# Substitutions in a minibinder for a Spirurina ankyrin repeat protein

The target is an ANK_REP_REGION domain-containing protein from Spirurina, possibly a single domain of it.

Target sequence: MASLKDSGGLTPLMEACDRGSTAISDLLLQFGANVALKNTDDWTAVDFLRNAISVGMVDEEDMSEAERLIRVMEDKLREGDLLY

Starting binder sequence: SAERLRRLIDRKAPHPALRRILLSLFEPLAALPEEEAEAIVRSVVETFFRADAKYRARYGGPARAR

Computed backbone of the complex, before any changes:
């Protein structure tokens, strides 16, 4: 449920990340959102959050939290690759 | 109850992206005490509309899928 995609291949986590909302992104991660899903352009949620930072969607006051969430999502992606 | 949570989501989430976010959280929220689940929904709604206002200003219109 937390990973349900829309017609463009976006999960709710991707939508939150695209908007630069660190609070909603964090909440979705707490409830088990799948960080490995990709949209139609092969972007994961972390790609959306990095893009949101680059285009100024993340306020300066939230930048430390955004960077923390990027590391959380990247660590989860590595854990998925860990066994091989 | 799950019915009250669903009605709250339907009432508060006219925006398609917000509705998908809240519906993705429905089952874990329905497992929580009703007051706690409603507080989370209201916080998500408030936070979403603040972020969406910036998003629309940046991209010049209704939220766009990527």
């Amino acid at each position: 449920m937390a990973s349900l995609k829309d017609s463009g291949g976006l999960t709710p986590l991707m939508e939150a990340c695209d908007r630069g909302s660190t609070a909603i992104s964090d909440l979705l991660l707490q409830f088990g959102a799948n960080v490995a899903l990709k949209n139609t352009d092969d972007w994961t949620a972390v790609d959306f959050l990095r893009n949101a930072i680059s285009v100024g969607m993340v306020d300066e006051e939230d930048m430390s939290e955004a960077e923390r969430l990027i590391r959380v999502m990247e660590d989860k992606l590595r854990e998925g690759d860990l066994l091989y | 109850s799950a019915e009250r949570l669903r009605r709250l989501i339907d009432r508060k989430a006219p925006h398609p992206a917000l509705r998908r976010i809240l519906l993705s959280l429905f089952e874990p929220l329905a497992a929580l005490p009703e007051e706690e689940a409603e507080a989370i929904v209201r916080s998500v709604v408030e936070t979403f509309f603040r972020a969406d206002a910036k998003y629309r200003a940046r991209y010049g219109g209704p939220a766009r899928a990527r």

All structures and binding effects described here are computed, and none has been measured.

## The contact with target F31 and the rim near target D59

What happens when the binder receives P28A and A63V? P28, in helix 2, rests against target F31, while A63 sits in a loop with no lasting target contact.

The pair is predicted to be harmless but brings no gain, so the starting design remains the parent, the best design so far on which each new one is built. A28 still meets target F31 and V63 finds no partner, suggesting that this contact does not require a proline ring.

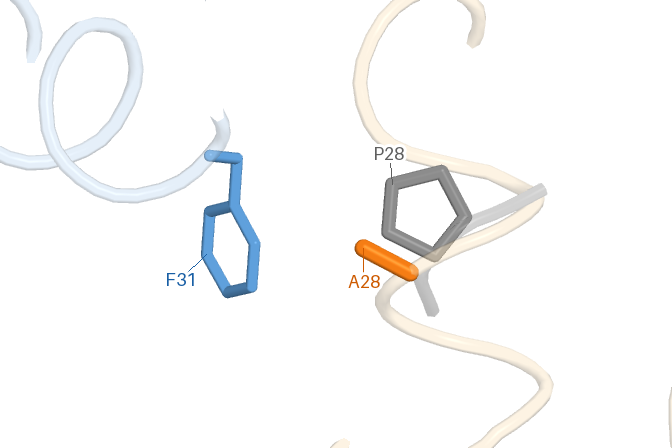
Binder P28A beside target F31, with the old side chain in gray, the new one in orange and target residues in blue. In every panel, a dashed line is a polar contact in that particular model; the text goes by what most predictions agree on, which may be fewer bonds.

How does the parent respond to L25Y with K54S? L25 lies against target L27, L28 and F31, and K54, in helix 3, forms a salt bridge with target D59.

This design ranks far worse and is set aside. It has no reliably predicted binding position, so its contacts are unknown. A bulky, polar-tipped tyrosine may fit the hydrophobic patch poorly, and serine gives up the charge pairing, but their effects cannot be separated.

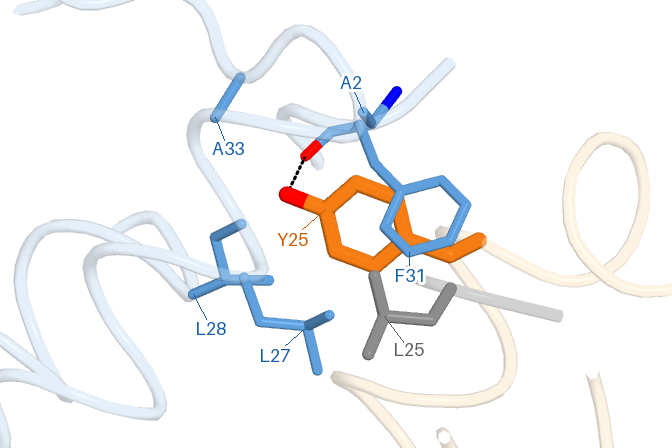
Binder L25Y with target A2, L27, L28, F31 and A33.

What does K54R alone do, given that the lysine pairs with target D59?

The prediction is essentially unchanged, and the parent keeps its lysine. R54 preserves the salt bridge, touches target M57 and hydrogen bonds to its backbone. Either long, positive side chain seems adequate here, and the extra contacts bring no evident benefit.

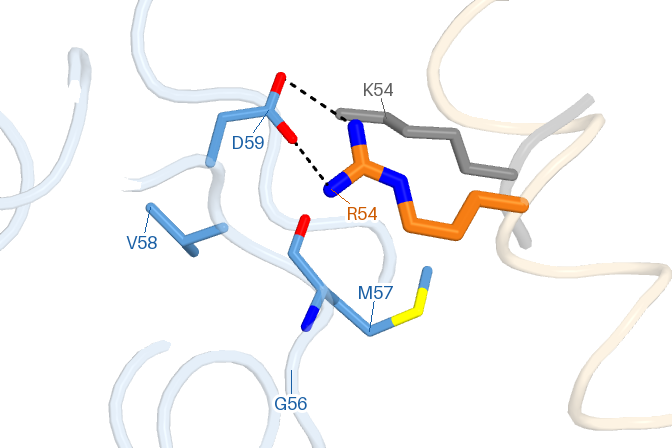
Binder K54R with target G56, M57, V58 and D59.

## The target's acidic residues and the surface around its I24

What follows from T47I and R64N? T47, in helix 3, leans on target I24, and R64, in the binder's tail, only grazes target D18.

The design ranks level with the parent, which stays. I47 touches both A23 and I24 of the target, while N64 has no stable contact. A little more hydrophobic surface at position 47 appears to be tolerated without being rewarded.

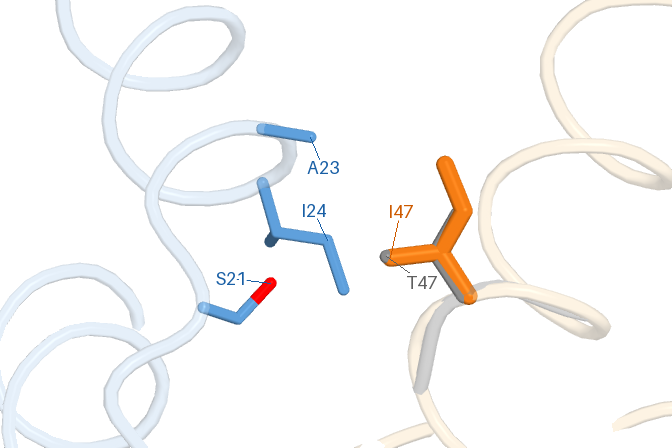
Binder T47I with target S21, A23 and I24.

What is the effect of R20W with D52G? R20, in helix 2, forms salt bridges with target D6 and E15, and D52, in helix 3, forms one with target R19.

Together they are expected to reduce affinity greatly, and both are dropped. W20 lies against target K5 and P12, and G52 hardly reaches target R19. Binder Y55 also loses its hold on target D18, although binder I40 gains target L27. Removing charge pairs at both sites is a plausible cause, and glycine may also loosen the helix.

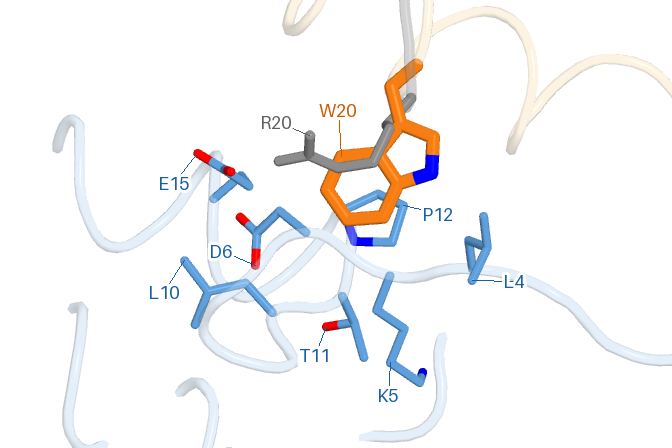
Binder R20W with target L4, K5, D6, L10, T11, P12 and E15.

How do A37G and R58Y compare with the parent? Both are in helix 3, where A37 makes no regular target contact and R58 touches target M57 and hydrogen bonds to the backbone of target V55.

The design comes out ahead in the prediction and becomes the parent. Y58 rests on target V55 and M57, binder Y59 gains a hydrogen bond to target N51, and binder Y55 leaves target M57. An aromatic ring probably suits these nonpolar side chains, though G37, still without a contact, could contribute indirectly.

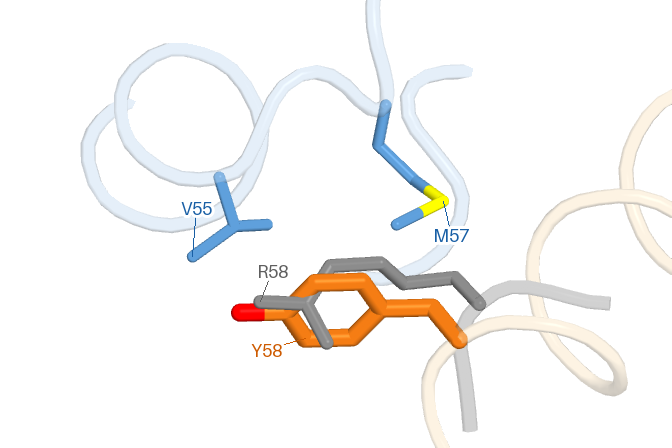
Binder R58Y with target V55 and M57.

What about I21A combined with F48M? I21, in helix 2, fits against target P12, I24 and L28, while F48, in helix 3, covers target R19 and I24.

This design is far inferior by the score and is not kept. No dependable arrangement of the complex emerges. Shortening the isoleucine and replacing the ring with a flexible chain may leave the hydrophobic center underfilled, with either substitution or both responsible.

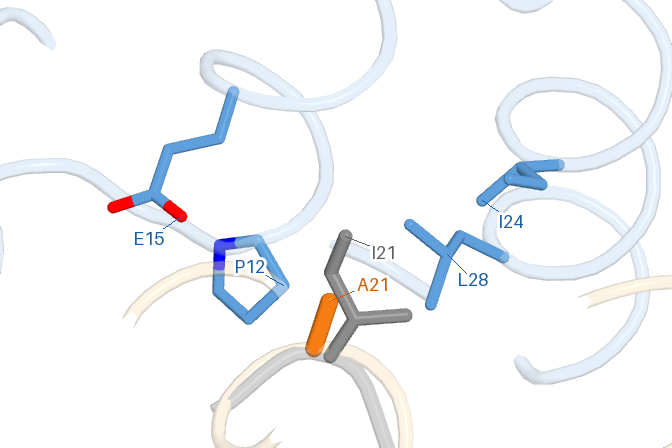
Binder I21A with target P12, E15, I24 and L28.

Does A51S matter, when this helix 3 alanine only brushes target R19 and S21?

It is predicted to be harmful, so alanine stays. S51 makes just a slight contact with target R19, while binder L29 and I40 gain contacts with target F31 and L27, respectively. These contacts do not explain the result, though serine's weaker preference for helices might.

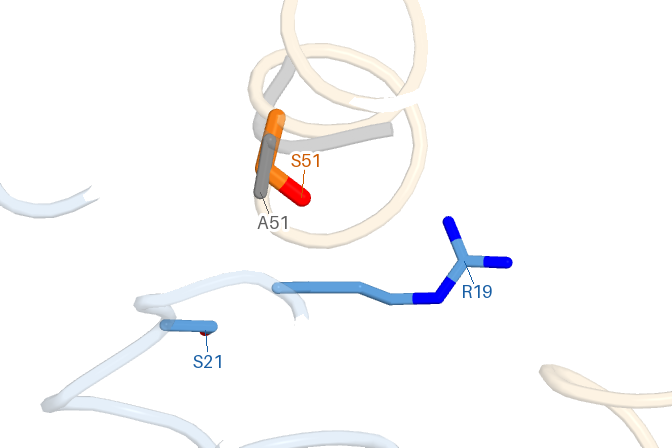
Binder A51S with target R19 and S21.

What does A17E do in helix 2, where the alanine sits against target E15?

The design ranks worse, and the parent is retained. E17 still touches target E15, placing two negative charges close together. Repulsion is a likely cost, and the longer side chain may also be crowded.

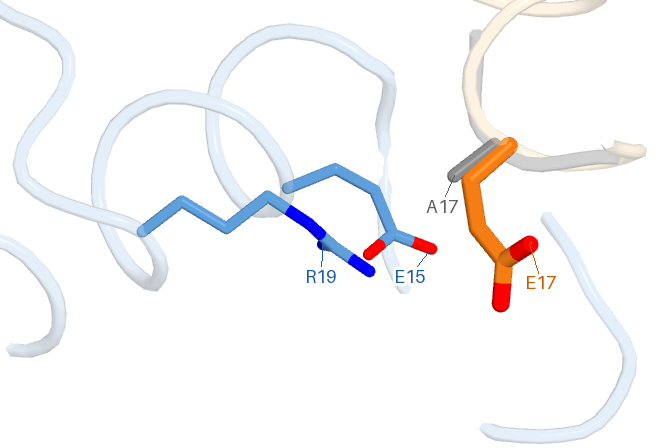
Binder A17E with target E15 and R19.

And what does glutamate do in T47E, replacing the threonine that contacts target I24?

This substitution is expected to enhance affinity and is carried forward. E47 keeps the contact with target I24 and reaches target S21, forming a hydrogen bond, while binder R50 gains a salt bridge with target D59. Glutamate seems to offer what isoleucine could not: a carbon stem for the nonpolar surface and a polar tip for the serine.

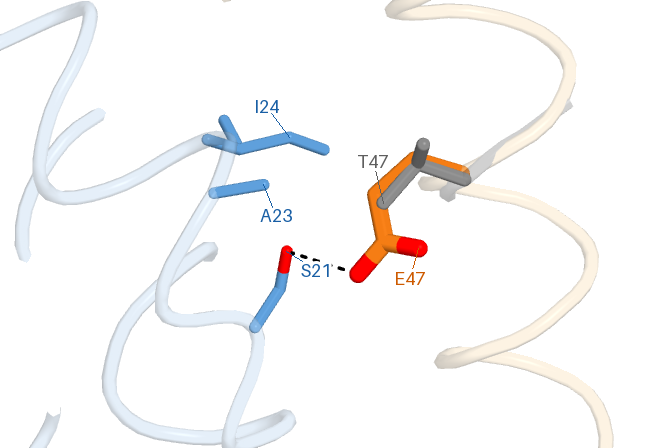
Binder T47E with target S21, A23 and I24.

How does A17Q fare alongside R64W? A17 touches target E15, and in the current parent R64 forms a salt bridge with target D18.

The pair comes out behind in the prediction and is discarded. Q17 meets target E15 without a like charge, and W64 has no settled contact. Size alone may be a problem at position 17, but the lost salt bridge could equally account for the decline.

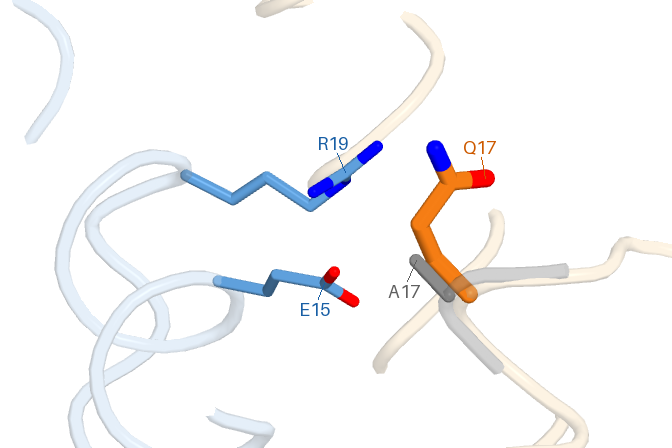
Binder A17Q with target E15 and R19.

## The face around target R19 and the surrounding patches

What results from F48D with R64V? F48 lies over target R19 and I24, and R64 pairs with target D18.

A large reduction in affinity is expected, so the parent stands. D48 forms a salt bridge with target R19 but leaves target I24, and V64 has no partner. Binder E47 fits less closely against target S21, while binder K54 gains a hydrogen bond to the backbone of target M57. The new charge pair probably cannot replace the ring's broad nonpolar contact, though the tail's lost salt bridge may add to the cost.

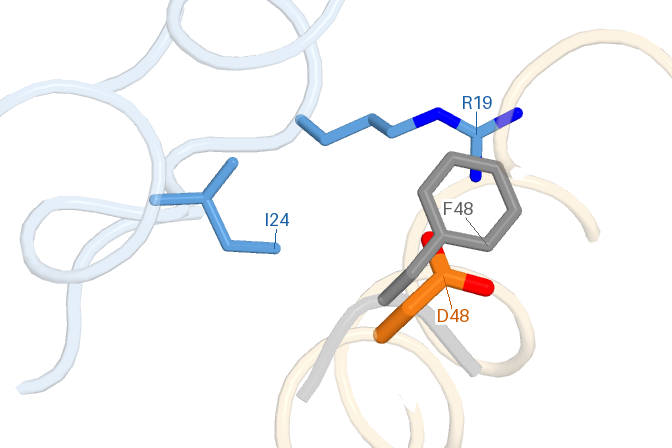
Binder F48D with target R19 and I24.

What changes with E47D and Y58I? E47 touches target I24 and hydrogen bonds to target S21, while Y58 spans target V55 and M57.

The design is inferior by the score, and neither substitution is adopted. D47 retains only target I24, and I58 only target M57. Binder Y55 regains target M57, but binder R50 loses target D59 and binder K54 loses its hydrogen bond to the backbone of target G56. Both replacements seem too short to bridge two partners, though neither is tested alone.

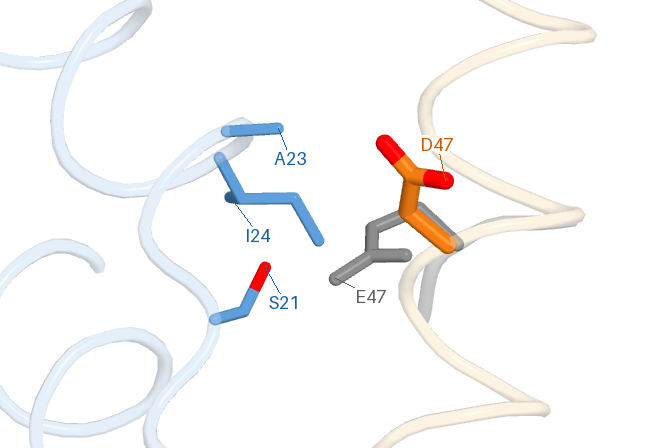
Binder E47D with target S21, A23 and I24.

What is the outcome of V44L together with F48V? These helix 3 residues both touch target I24, and F48 also contacts target R19.

The combination ranks far worse and is abandoned, with no trustworthy placement of the binder. Enlarging one hydrophobic residue while shrinking its neighbor may spoil the shape of this surface. Every design lacking F48 has fallen far behind in the prediction, although each carries a second substitution.

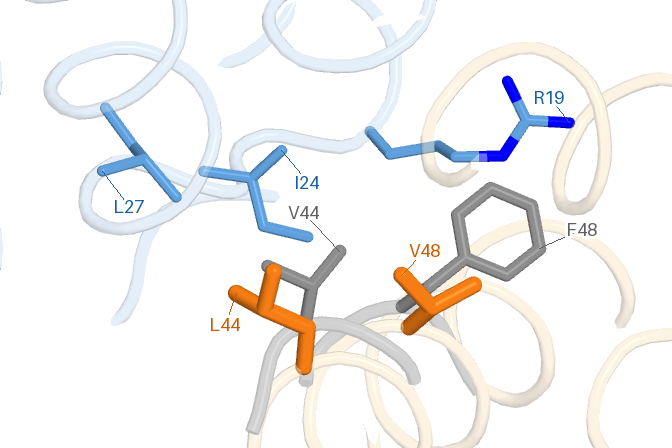
Binder V44L and F48V with target R19, I24 and L27.

How do L25A and Y55L affect the design? L25 touches target L27, L28 and F31, and Y55, in helix 3, lies against target D18 and R19 and hydrogen bonds to that aspartate.

They are predicted to be harmful, leaving the parent in place. A25 reaches only target F31, and L55 touches target R19 and M57 but loses the hydrogen bond. Binder I21 and I40 pick up target L28 and L27, and binder K54 shifts its backbone hydrogen bond from target G56 to M57. These adjustments apparently fail to offset the smaller hydrophobic contact, the missing hydroxyl, or both.

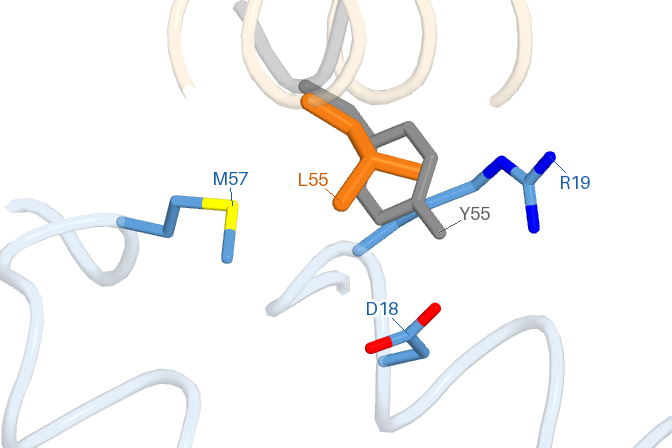
Binder Y55L with target D18, R19 and M57.

## The binder's framework and the contact with target E15

What comes of P14T and E46P? P14 is in the loop before helix 2 and E46 is in helix 3, and neither makes a sustained target contact.

This design is superior by the score and becomes the parent. Neither new residue engages the target. Binder I40 gains target L27, while binder E47 sits less closely against target S21. The contacts give no clear explanation. Proline usually disturbs a helix, so a change in backbone shape is possible, but neither substitution can be credited alone.

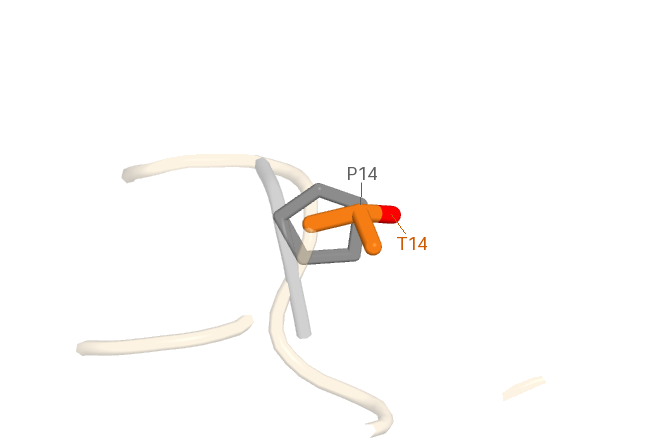
Binder P14T, with no target residue close enough to be drawn.

How does A17F fare in place of the alanine that touches target E15?

It comes out far behind in the prediction and is not adopted. F17 contacts target E15 and R19, and binder Y59 loses its hydrogen bond to target N51. A large ring between these charged residues may push the binder out of position. Together with the glutamate and glutamine results, this suggests that position 17 has little room.

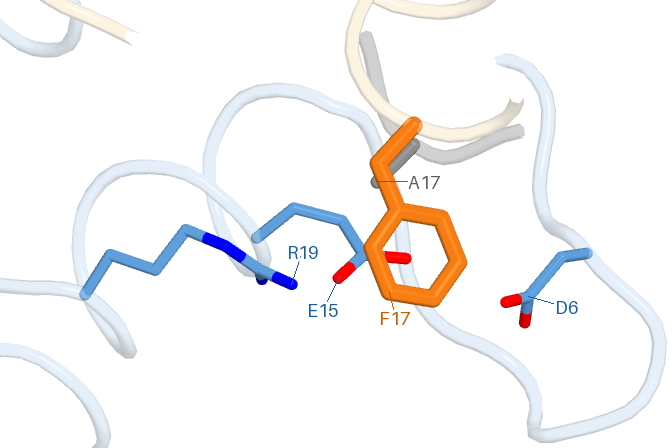
Binder A17F with target D6, E15 and R19.

## What this target wants from a binder

The best design carries P14T, A37G, E46P, T47E and R58Y. It ranks far better than the starting design, and its interface is predicted with confidence.

Final binder sequence: SAERLRRLIDRKATHPALRRILLSLFEPLAALPEEEGEAIVRSVVPEFFRADAKYRAYYGGPARAR

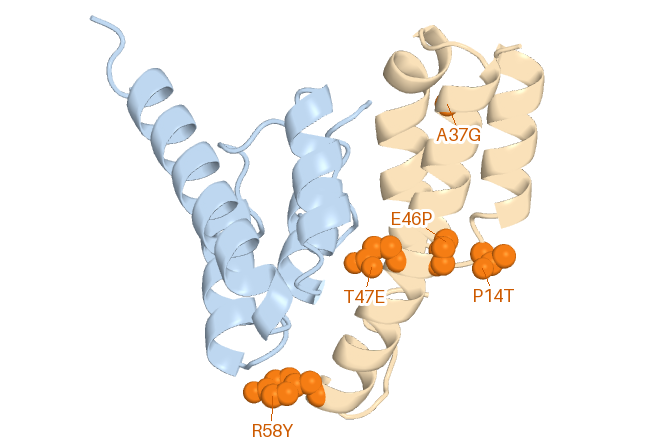
The final complex, with the target in pale blue, the binder in pale orange and side chains that differ from the start as orange spheres.

The predictions favor a closely fitted hydrophobic center. Binder I21, L25, I40 and V44 cover target P12, I24, L27, L28 and F31, with binder P28 and L29 also meeting that phenylalanine. Aromatic F48 lies against target R19. Designs that reshape positions 21, 25, 44 or 48 all rank worse, though the evidence comes from paired substitutions.

Around this center, the predictions favor polar side chains with enough reach. Binder E47 hydrogen bonds to target S21, D52 pairs with target R19, and lysine or arginine at 54 pairs with target D59. Binder R20 ends up hydrogen bonding to the backbone of target L4, K5 and L10. Among the binder's tyrosines, Y55 and Y59 hydrogen bond to target D18 and N51, respectively, and Y58 covers target V55 and M57.

Alanine is preferred to every replacement tried at binder positions 17 and 51. The predictions argue against bulk or negative charge at position 17, shortening both 47 and 58, removing R20 and D52 together, and giving up the ring at 48, even in exchange for a salt bridge.